Designing an antibody against FliW

FliW is a flagellar assembly protein from the Bacillaceae. The site considered here consists mostly of loops, with some strand and helix, and mixes hydrophobic and acidic side chains.

Target sequence: MLIQTSMFGEMTIEENDIILFPEGIPGFLEEKQFVIIPISEESPFLVLQSITSKEVTFVMINPFLFYPNYDITLPESAVSLLRLKKPEEALVYSIVVVKQPLNQSTVNLQAPIIIHPSEKLGKQVVLNDPRYQVKTPLILPQRKVSNG

The starting binder, an antibody Fv: VH: DVQLQESGPSLVKPSQTLSLTCSVTGDSITDDYWSWIRKFPGNRLEYMGYVRYNDRTRYNPSLKSRISITRDTSKNQYYLDLNSVTTEDTATYYCANRSLDYWGQGTLVTVSA VL: DIVLTQSPATLSVTPGNSVSLSCRASQSIFLDVHWYQQKSHESPRLLIKAFGERESGIPSRFSGSGSGTDFTLSINSVETEDFGMYFCQQDVLNLATFGGGTKLEIK

Structure prediction before any mutation:
């Protein structure tokens, strides 16, 4: 099916790529259908794009690659809504507010996006954990130094 | 150190297949992506495609009907085959990893009758 | 196809002066531009990774900036070893393309 995206213009997606957000996303409660678009296989950034509203789009990262000690406990309501049976079924992403220069960018570690990839369900979950904040400075992951 | 080295013919006749080998030392090719790039006279670079783990490939659409990139993990080598070449395929051919931070020295291939 | 247009095609500079090289994309490539240097008879060398980060071992006089469709490679106080070709590259949606290059030459 054909969708309009903010960053990449018109794209073709398959219907089984659609992730349902039954409660929408805070601030966008009517937006319930999204697709995740990796920017490239080499990029740590992904886009969460509404399939119905071109302008509703979020840049995300895998927070465990950037913050290895990131440790979350999902509330039972989120576990139930997402139909999660065990923690490893969930994909976890964090929304990034991108700035120039990039080191002024922030990551929302307090409210990750949680995806059940097989059930195609998603939710933005606000954590009750004082370690994690909405505006956490983006720290790029260290690449292994090339030999040669 | 990771090193890449291209090998193969420097002269190919039109309508033949250009076949090149990239030999990789200092790391295994098993878990990464491995690319071919060429530079035409006049300094234009063209990304040709890659092969990755599980032998999955992606090719530049302009070459899709003529190109094949394969690998042999037991030899730590990967290969370029470009079919039905013309004089417009004359270029310096480079192998490189997917992130393009390791490049071979390049090999000039001339396509001429 | 994402077309990268580099300008100027040739840039003549006296060593010690600073320069800026432009790369413009036909559509958004986010922050995912890479910059390469190629000197005569050498392989391309990665200078600036996606997101404007210098590759390890690259002098601090090189810097990348920009987002979306407009990107710049800056070289502060050009040195004689900096002359050669410079290319931008993107691989958004795994469809890699290069710009046409800028030749940096001695004035």
């Amino acid at each position: 099916m054909l969708i309009q995206t903010s960053m990449f213009g018109e794209m073709t997606i398959e219907e089984n790529d659609i992730i349902l957000f039954p409660e929408g996303i805070p601030g966008f409660l009517e937006e319930k259908q999204f697709v995740i678009i990796p920017i490239s296989e080499e990029s740590p950034f992904l886009v969460l794009q509404s399939i119905t509203s071109k302008e509703v789009t979020f840049v995300m990262i895998n927070p465990f690659l950037f913050y290895p000690n990131y440790d979350i406990t999902l509330p039972e309501s989120a576990v139930s809504l997402l139909r999660l049976k065990k923690p490893e079924e969930a994909l976890v992403y964090s929304i990034v507010v991108v700035k120039q220069p990039l080191n002024q960018s922030t990551v929302n570690l307090q409210a990750p996006i949680i995806i059940h990839p097989s059930e195609k369900l998603g939710k933005q979950v606000v954590l009750n954990d004082p370690r994690y904040q909405v505006k956490t400075p983006l720290i790029l992951p260290q690449r292994k130094v090339s030999n040669g | 150190d990771v090193q890449l080295q291209e090998s193969g013919p420097s002269l190919v006749k039109p309508s033949q297949t250009l076949s090149l080998t990239c030999s990789v030392t200092g790391d295994s090719i098993t878990d990464d992506y491995w690319s071919w790039i060429r530079k035409f006279p006049g300094n234009r670079l063209e990304y040709m495609g890659y092969v990755r783990y599980n032998d999955r490939t992606r090719y530049n659409p302009s070459l899709k009907s003529r190109i094949s990139i394969t690998r042999d993990t037991s030899k730590n080598q990967y290969y370029l085959d470009l079919n039905s070449v013309t004089t417009e395929d004359t270029a310096t051919y480079y192998c490189a990893n997917r992130s393009l931070d390791y490049w071979g020295q390049g090999t000039l291939v001339t396509v001429s009758a | 196809d994402i077309v990268l247009t580099q300008s100027p095609a040739t840039l003549s500079v006296t060593p010690g002066n600073s320069v800026s090289l432009s790369c413009r994309a036909s559509q958004s490539i986010f922050l995912d531009v890479h910059w390469y240097q190629q000197k005569s008879h050498e392989s391309p060398r990665l200078l600036i990774k996606a997101f404007g980060e210098r590759e390890s071992g690259i002098p601090s006089r090189f810097s990348g900036s920009g987002s979306g469709t407009d990107f710049t490679l800056s070289i502060n106080s050009v040195e004689t070893e900096d002359f050669g070709m410079y290319f931008c590259q993107q691989d958004v949606l795994n469809l890699a393309t290069f710009g046409g290059g800028t030749k940096l030459e001695i004035k």

All structures and effects on binding below come from computer prediction rather than experiment. H: and L: mark the antibody's heavy and light chains, each numbered sequentially, and residues without a prefix belong to FliW. Each design is compared with the parent sequence, the best so far.

At the start, L:F30 nestles among M7, I39, F45, V59 and V98. L:L93 touches F8 and M11, and its backbone hydrogen-bonds to that of I39. H:Y33, H:R52 and L:N94 gather around E41.

What happens with L:F51V/L:E53V in CDR-L2 and L:D91W/L:L93S in CDR-L3?

Result: Predicted binding is greatly reduced, and no reliable pose emerges. L:F51 lies against P44, F45 and L102 in the parent. Shrinking both it and L:L93 plausibly strips away hydrophobic contact, though the four replacements cannot be separated.

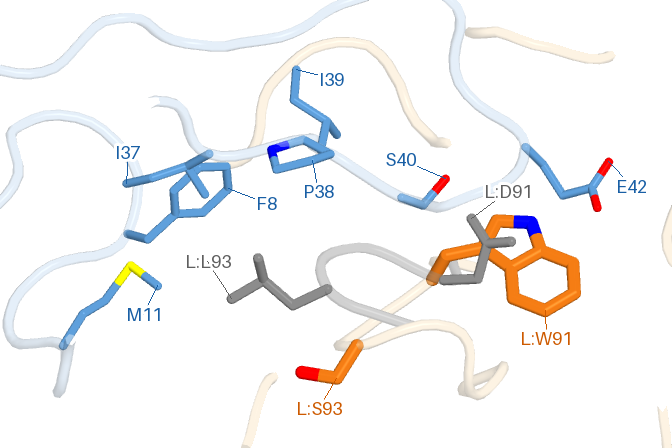
L:L93S/L:D91W overlaid on the parent pose near F8, M11 and I39, with old side chains gray, new ones orange and target residues blue. Only one of the repeated predictions is pictured each time, with dashes for its possible hydrogen bonds; only those that persist from model to model count as bonds in the text.

How does H:Y102F/L:S28A/L:L93D fare, changing CDR-H3, CDR-L1 and CDR-L3?

Result: It comes out far behind in the prediction, with its placement uncertain. The first two replacements only remove hydroxyls, near S146 and M7. The likelier problem is a charged aspartate facing nonpolar F8 and M11.

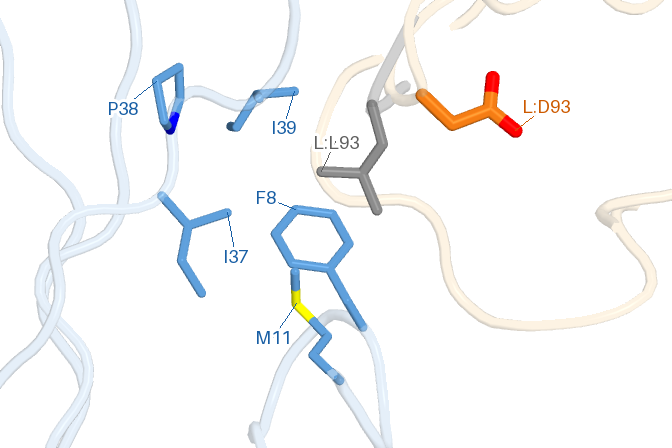
L:L93D on the parent pose, beside F8, M11 and I39.

What about L:F30Y/L:F51S/L:L93P, one replacement in each light-chain loop?

Result: Predicted affinity is much lower, and the complex cannot be modelled with confidence. Tyrosine brings a hydroxyl to a hydrophobic pocket, serine removes a ring, and proline lacks the backbone NH that could pair with I39. Any of these might contribute.

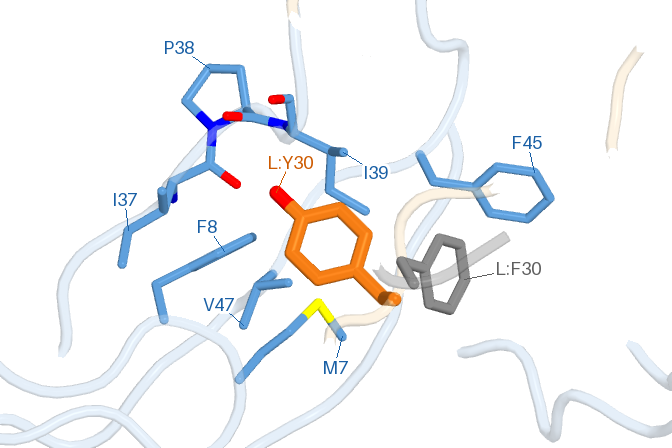
L:F30Y on the parent pose, among M7, I39 and F45.

What follows from H:S99A in CDR-H3, L:D32E in CDR-L1 and L:E55M in CDR-L2?

Result: Predicted binding is improved, and this becomes the parent sequence. L:D32 only grazed the target, whereas glutamate, one carbon longer, rests on I39 and hydrogen-bonds to S43. L:F51 also gains contact with L140. The other two new residues make no lasting contact, so the extra reach is a plausible, though not isolated, cause.

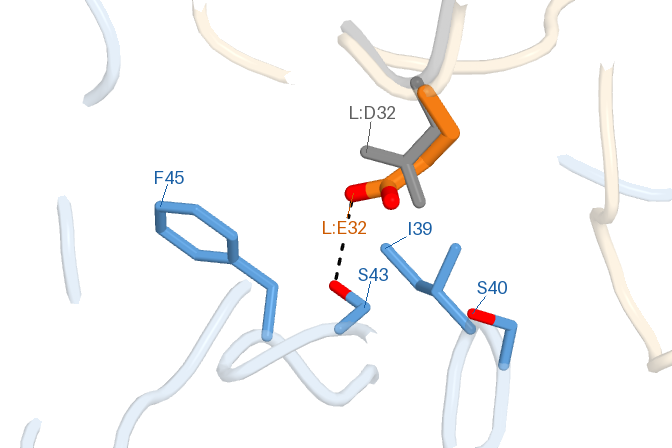
L:D32E with I39, S40, S43 and F45.

Where does L:L31Q/L:E53S/L:N94I, spanning the light-chain loops, leave the design?

Result: It falls far behind in the prediction and has no dependable pose. Polar glutamine may suit F45 and L102 less well than leucine does, and isoleucine cannot reproduce the side-chain hydrogen bond from L:N94 to the E41 backbone.

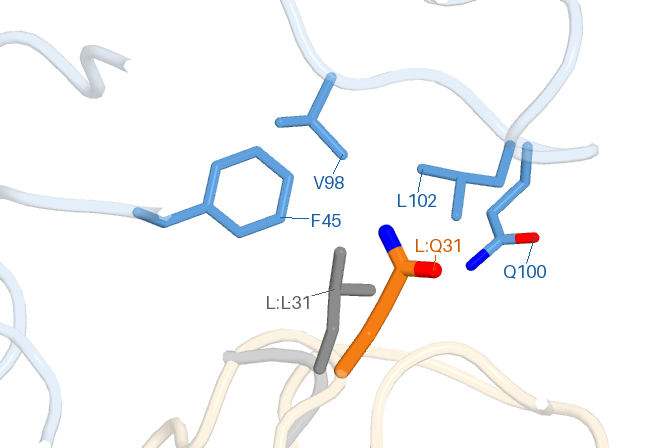
L:L31Q on the parent pose, near F45 and L102.

And L:L31I alone, in CDR-L1?

Result: Predicted affinity is lower. Isoleucine touches F45 and L102 just as leucine does, so the contacts do not explain the loss. Branching nearer the backbone may fit less comfortably in this setting.

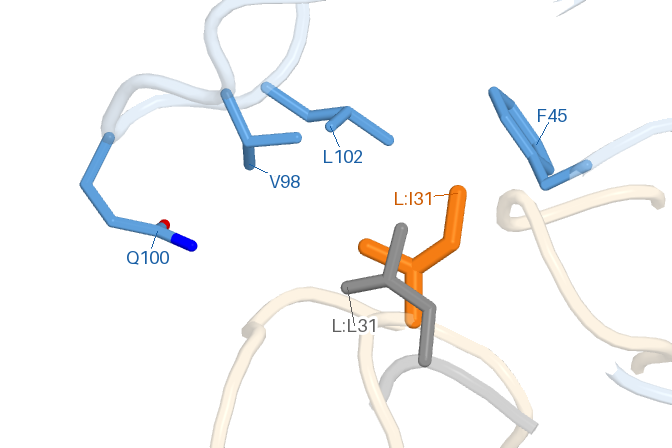
L:L31I with F45, V98 and L102.

What does H:R98Y in CDR-H3 do alongside light-chain replacements L:F30W/L:L31T/L:N94E?

Result: The set is predicted to diminish binding sharply, leaving the pose unresolved. Tryptophan may crowd the L:F30 pocket, and threonine offers less nonpolar surface. The other two replacements remove a positive charge and add a negative one near acidic E41.

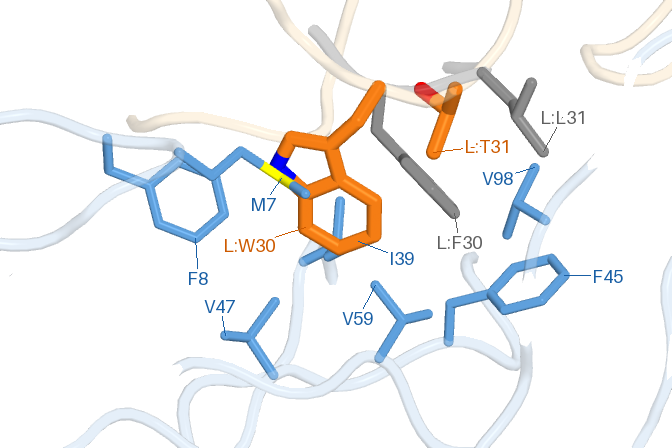
L:F30W/L:L31T on the parent pose, with M7, I39, F45 and V98.

How does H:Y33R/H:Y50F, in CDR-H1 and CDR-H2, perform with L:F30Y?

Result: Predicted binding is reduced. H:R33 trades tyrosine's hydrogen bond to E41 for a salt bridge, but H:F50 no longer brushes E41 and L:N94 packs against it less. L:Y30 keeps most of its pocket contacts yet loses F45. An added salt bridge does not guarantee a predicted gain.

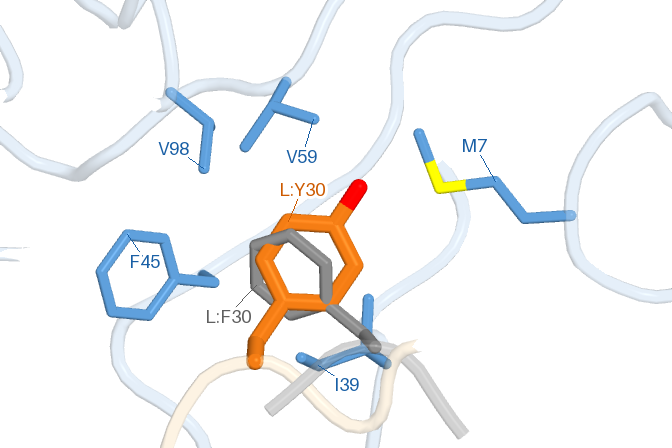
L:F30Y with M7, I39, F45, V59 and V98.

What if H:Y50R accompanies L:V92I/L:L93E in CDR-L3?

Result: Predicted affinity is far lower, with no trustworthy pose. Arginine near E41 and a slightly larger hydrophobe near F8 both seem chemically reasonable. Suspicion falls on glutamate, which would again put charge against F8 and M11.

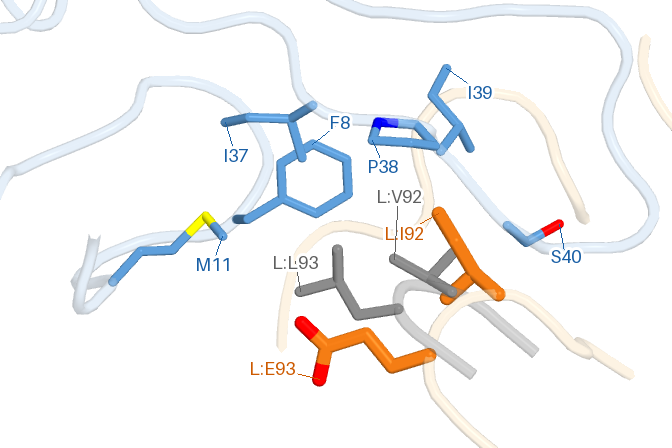
L:L93E/L:V92I near F8, M11 and I39.

What comes of L:F30L/L:E32R in CDR-L1 with the framework replacement L:K49R?

Result: Predicted binding drops steeply, and the binder's position is unclear. Leucine may underfill the phenylalanine pocket, while arginine replaces the glutamate that reaches S43 with a longer, oppositely charged group. L:K49 has only marginal contact, with R143.

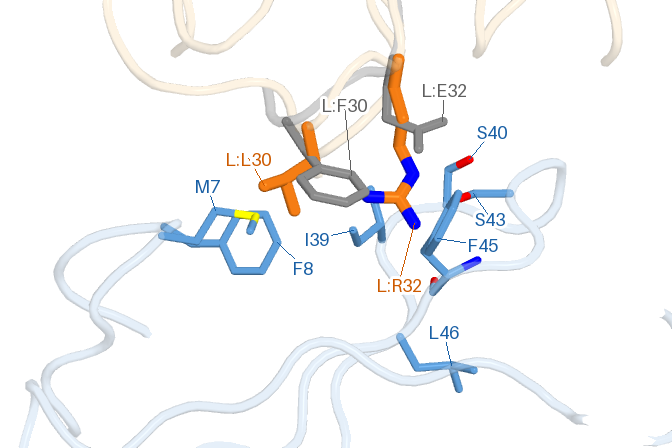
L:F30L/L:E32R on the parent pose, with M7, I39, S43 and F45.

What is the effect of L:S28K alone, in CDR-L1?

Result: This one replacement is predicted to diminish binding greatly, and no convincing pose remains. Serine only skims M7, so lost contact explains little. A long, charged side chain may be unwelcome beside this methionine, or may disturb the loop carrying L:F30.

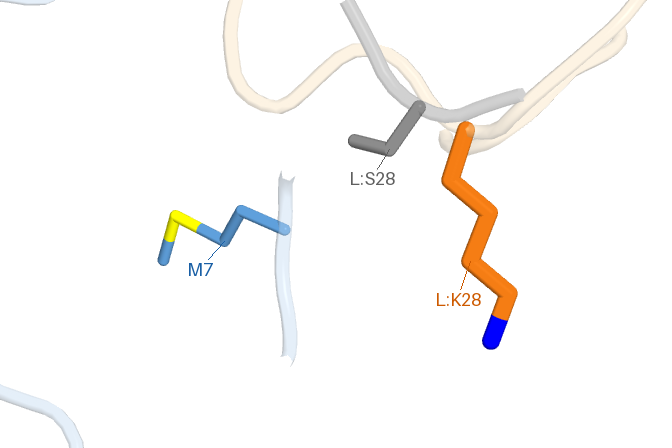
L:S28K beside M7.

How does H:R52H in CDR-H2 combine with L:K49E/L:V92M?

Result: The design comes out far behind in the prediction. L:E49 forms a salt bridge with R143, L:M92 reaches M7 as well as F8, and H:Y102 regains S146. However, histidine abandons the salt bridge to E41, L:E32 loses I39 and S43, and L:F51 loses L140. These losses apparently outweigh the gains.

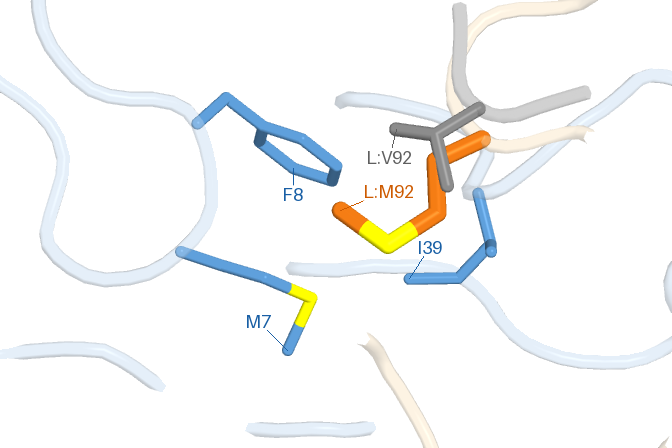
L:V92M with M7, F8 and I39.

What about H:R52E with L:L93N/L:N94I?

Result: Predicted binding is much reduced, and the pose is undetermined. Glutamate would repel E41 where arginine attracts it. Meanwhile, CDR-L3 turns polar where it meets F8 and M11, and nonpolar where it hydrogen-bonds to E41.

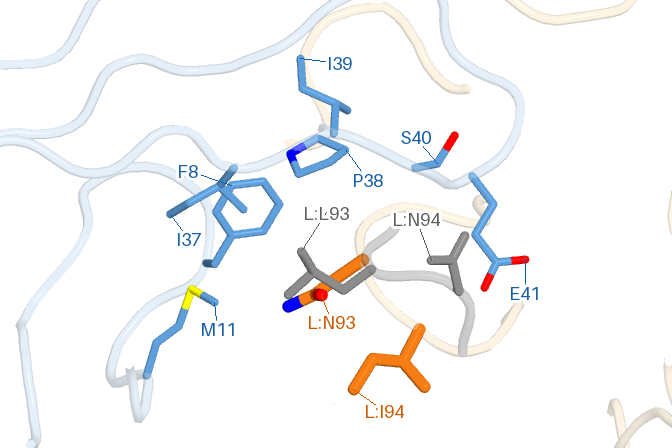
L:L93N/L:N94I near F8, M11, I39 and E41.

How do the light-chain loops respond to L:F30Y/L:F51D/L:L93F?

Result: Predicted affinity falls a long way, without a credible pose. Aspartate would face P44, F45 and L140, a poor setting for charge. Phenylalanine keeps L:93 hydrophobic but may be too bulky, and the hydroxyl of L:Y30 could add to the trouble.

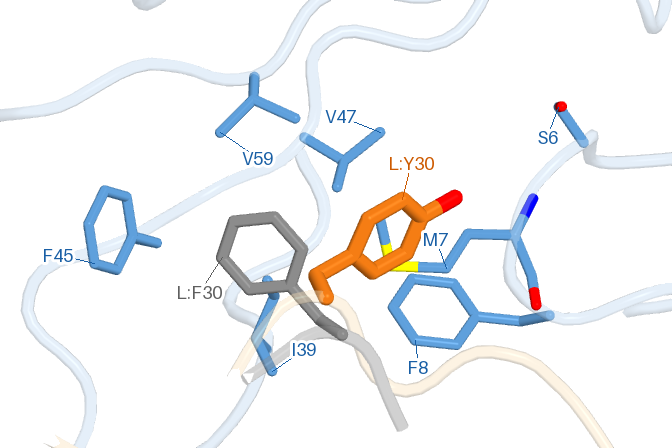
L:F30Y on the parent pose, with M7, I39, F45 and V59.

What happens with H:Y33N alone, in CDR-H1?

Result: It comes out ahead in the prediction and is carried forward as the parent sequence. Tyrosine lay against E41 and hydrogen-bonded to it, while asparagine hardly reaches it. The contacts do not account for the gain, although a smaller residue might ease crowding.

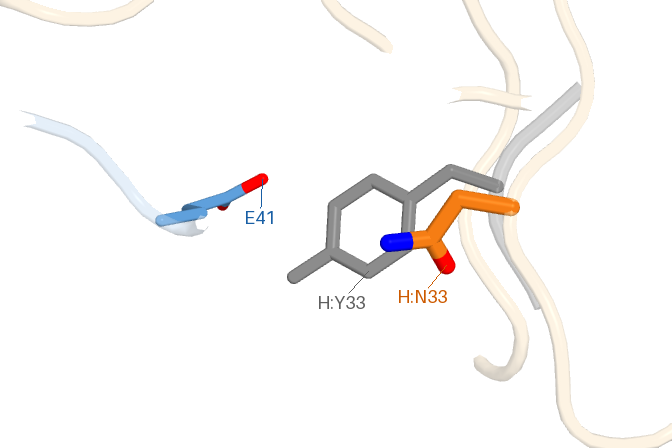
H:Y33N beside E41.

What does H:D32R in CDR-H1 bring together with L:L31I/L:G52D/L:L95K, across the light-chain loops?

Result: The combination is predicted to boost binding, and all four replacements are kept. The pose shifts. Where glycine made no steady contact, L:D52 touches L102 and hydrogen-bonds to its backbone. L:I31 adds F45 to the V98 and L102 contacts that leucine has in this parent. L:D91 gains hydrogen bonds to S40 as L:N94 packs less against it, and L:F51 exchanges P44 and F45 for Q100. H:R32 only grazes V145 and S146, and L:K95 stays clear of the target. No replacement can take sole credit, and L:L31I, unfavorable alone earlier, may either suit the new pose or be carried by the others.

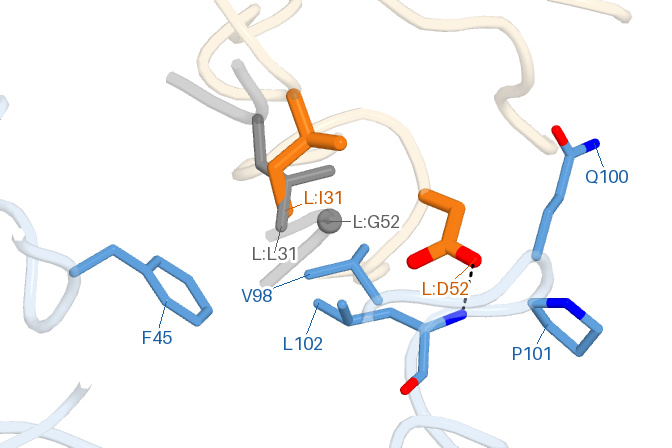
L:L31I/L:G52D with F45, V98, Q100 and L102.

That design is the best overall, far ahead of the start in predicted binding and with a confidently modelled interface. It carries H:D32R/H:Y33N/H:S99A and L:L31I/L:D32E/L:G52D/L:E55M/L:L95K.

Final sequence: VH: DVQLQESGPSLVKPSQTLSLTCSVTGDSITDRNWSWIRKFPGNRLEYMGYVRYNDRTRYNPSLKSRISITRDTSKNQYYLDLNSVTTEDTATYYCANRALDYWGQGTLVTVSA VL: DIVLTQSPATLSVTPGNSVSLSCRASQSIFIEVHWYQQKSHESPRLLIKAFDERMSGIPSRFSGSGSGTDFTLSINSVETEDFGMYFCQQDVLNKATFGGGTKLEIK

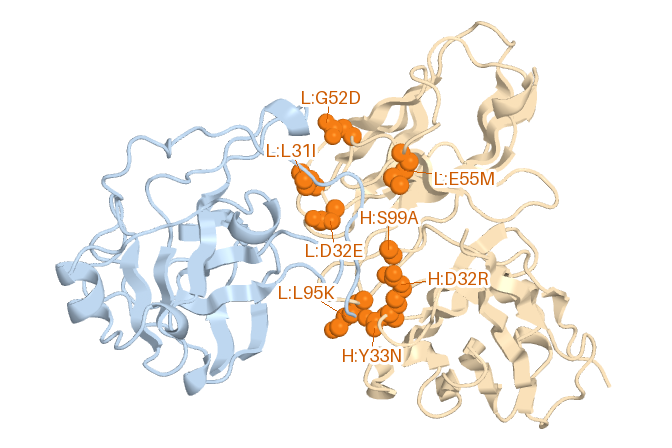
The whole final complex, with FliW pale blue, the antibody pale orange and side chains that differ from the start as orange spheres.

The predictions favor a hydrophobic light-chain core: phenylalanine at L:30 among M7, I39, F45, V59 and V98, leucine at L:93 against F8 with its backbone paired to I39, an aliphatic residue at L:31, and phenylalanine at L:51 near L102. Around it, they favor polar groups that reach a partner: L:E32 to S43, L:D52 to the L102 backbone, L:D91 to S40, and L:N94 and H:R52 to E41. Asparagine is preferred over tyrosine at H:33, and serine over lysine at L:28.

The predictions discourage putting charge or polarity into the core, resizing L:F30 or L:L93, and giving up the H:R52 salt bridge. Most of these warnings rest on combined replacements, so they are firmer as a pattern than for any single residue.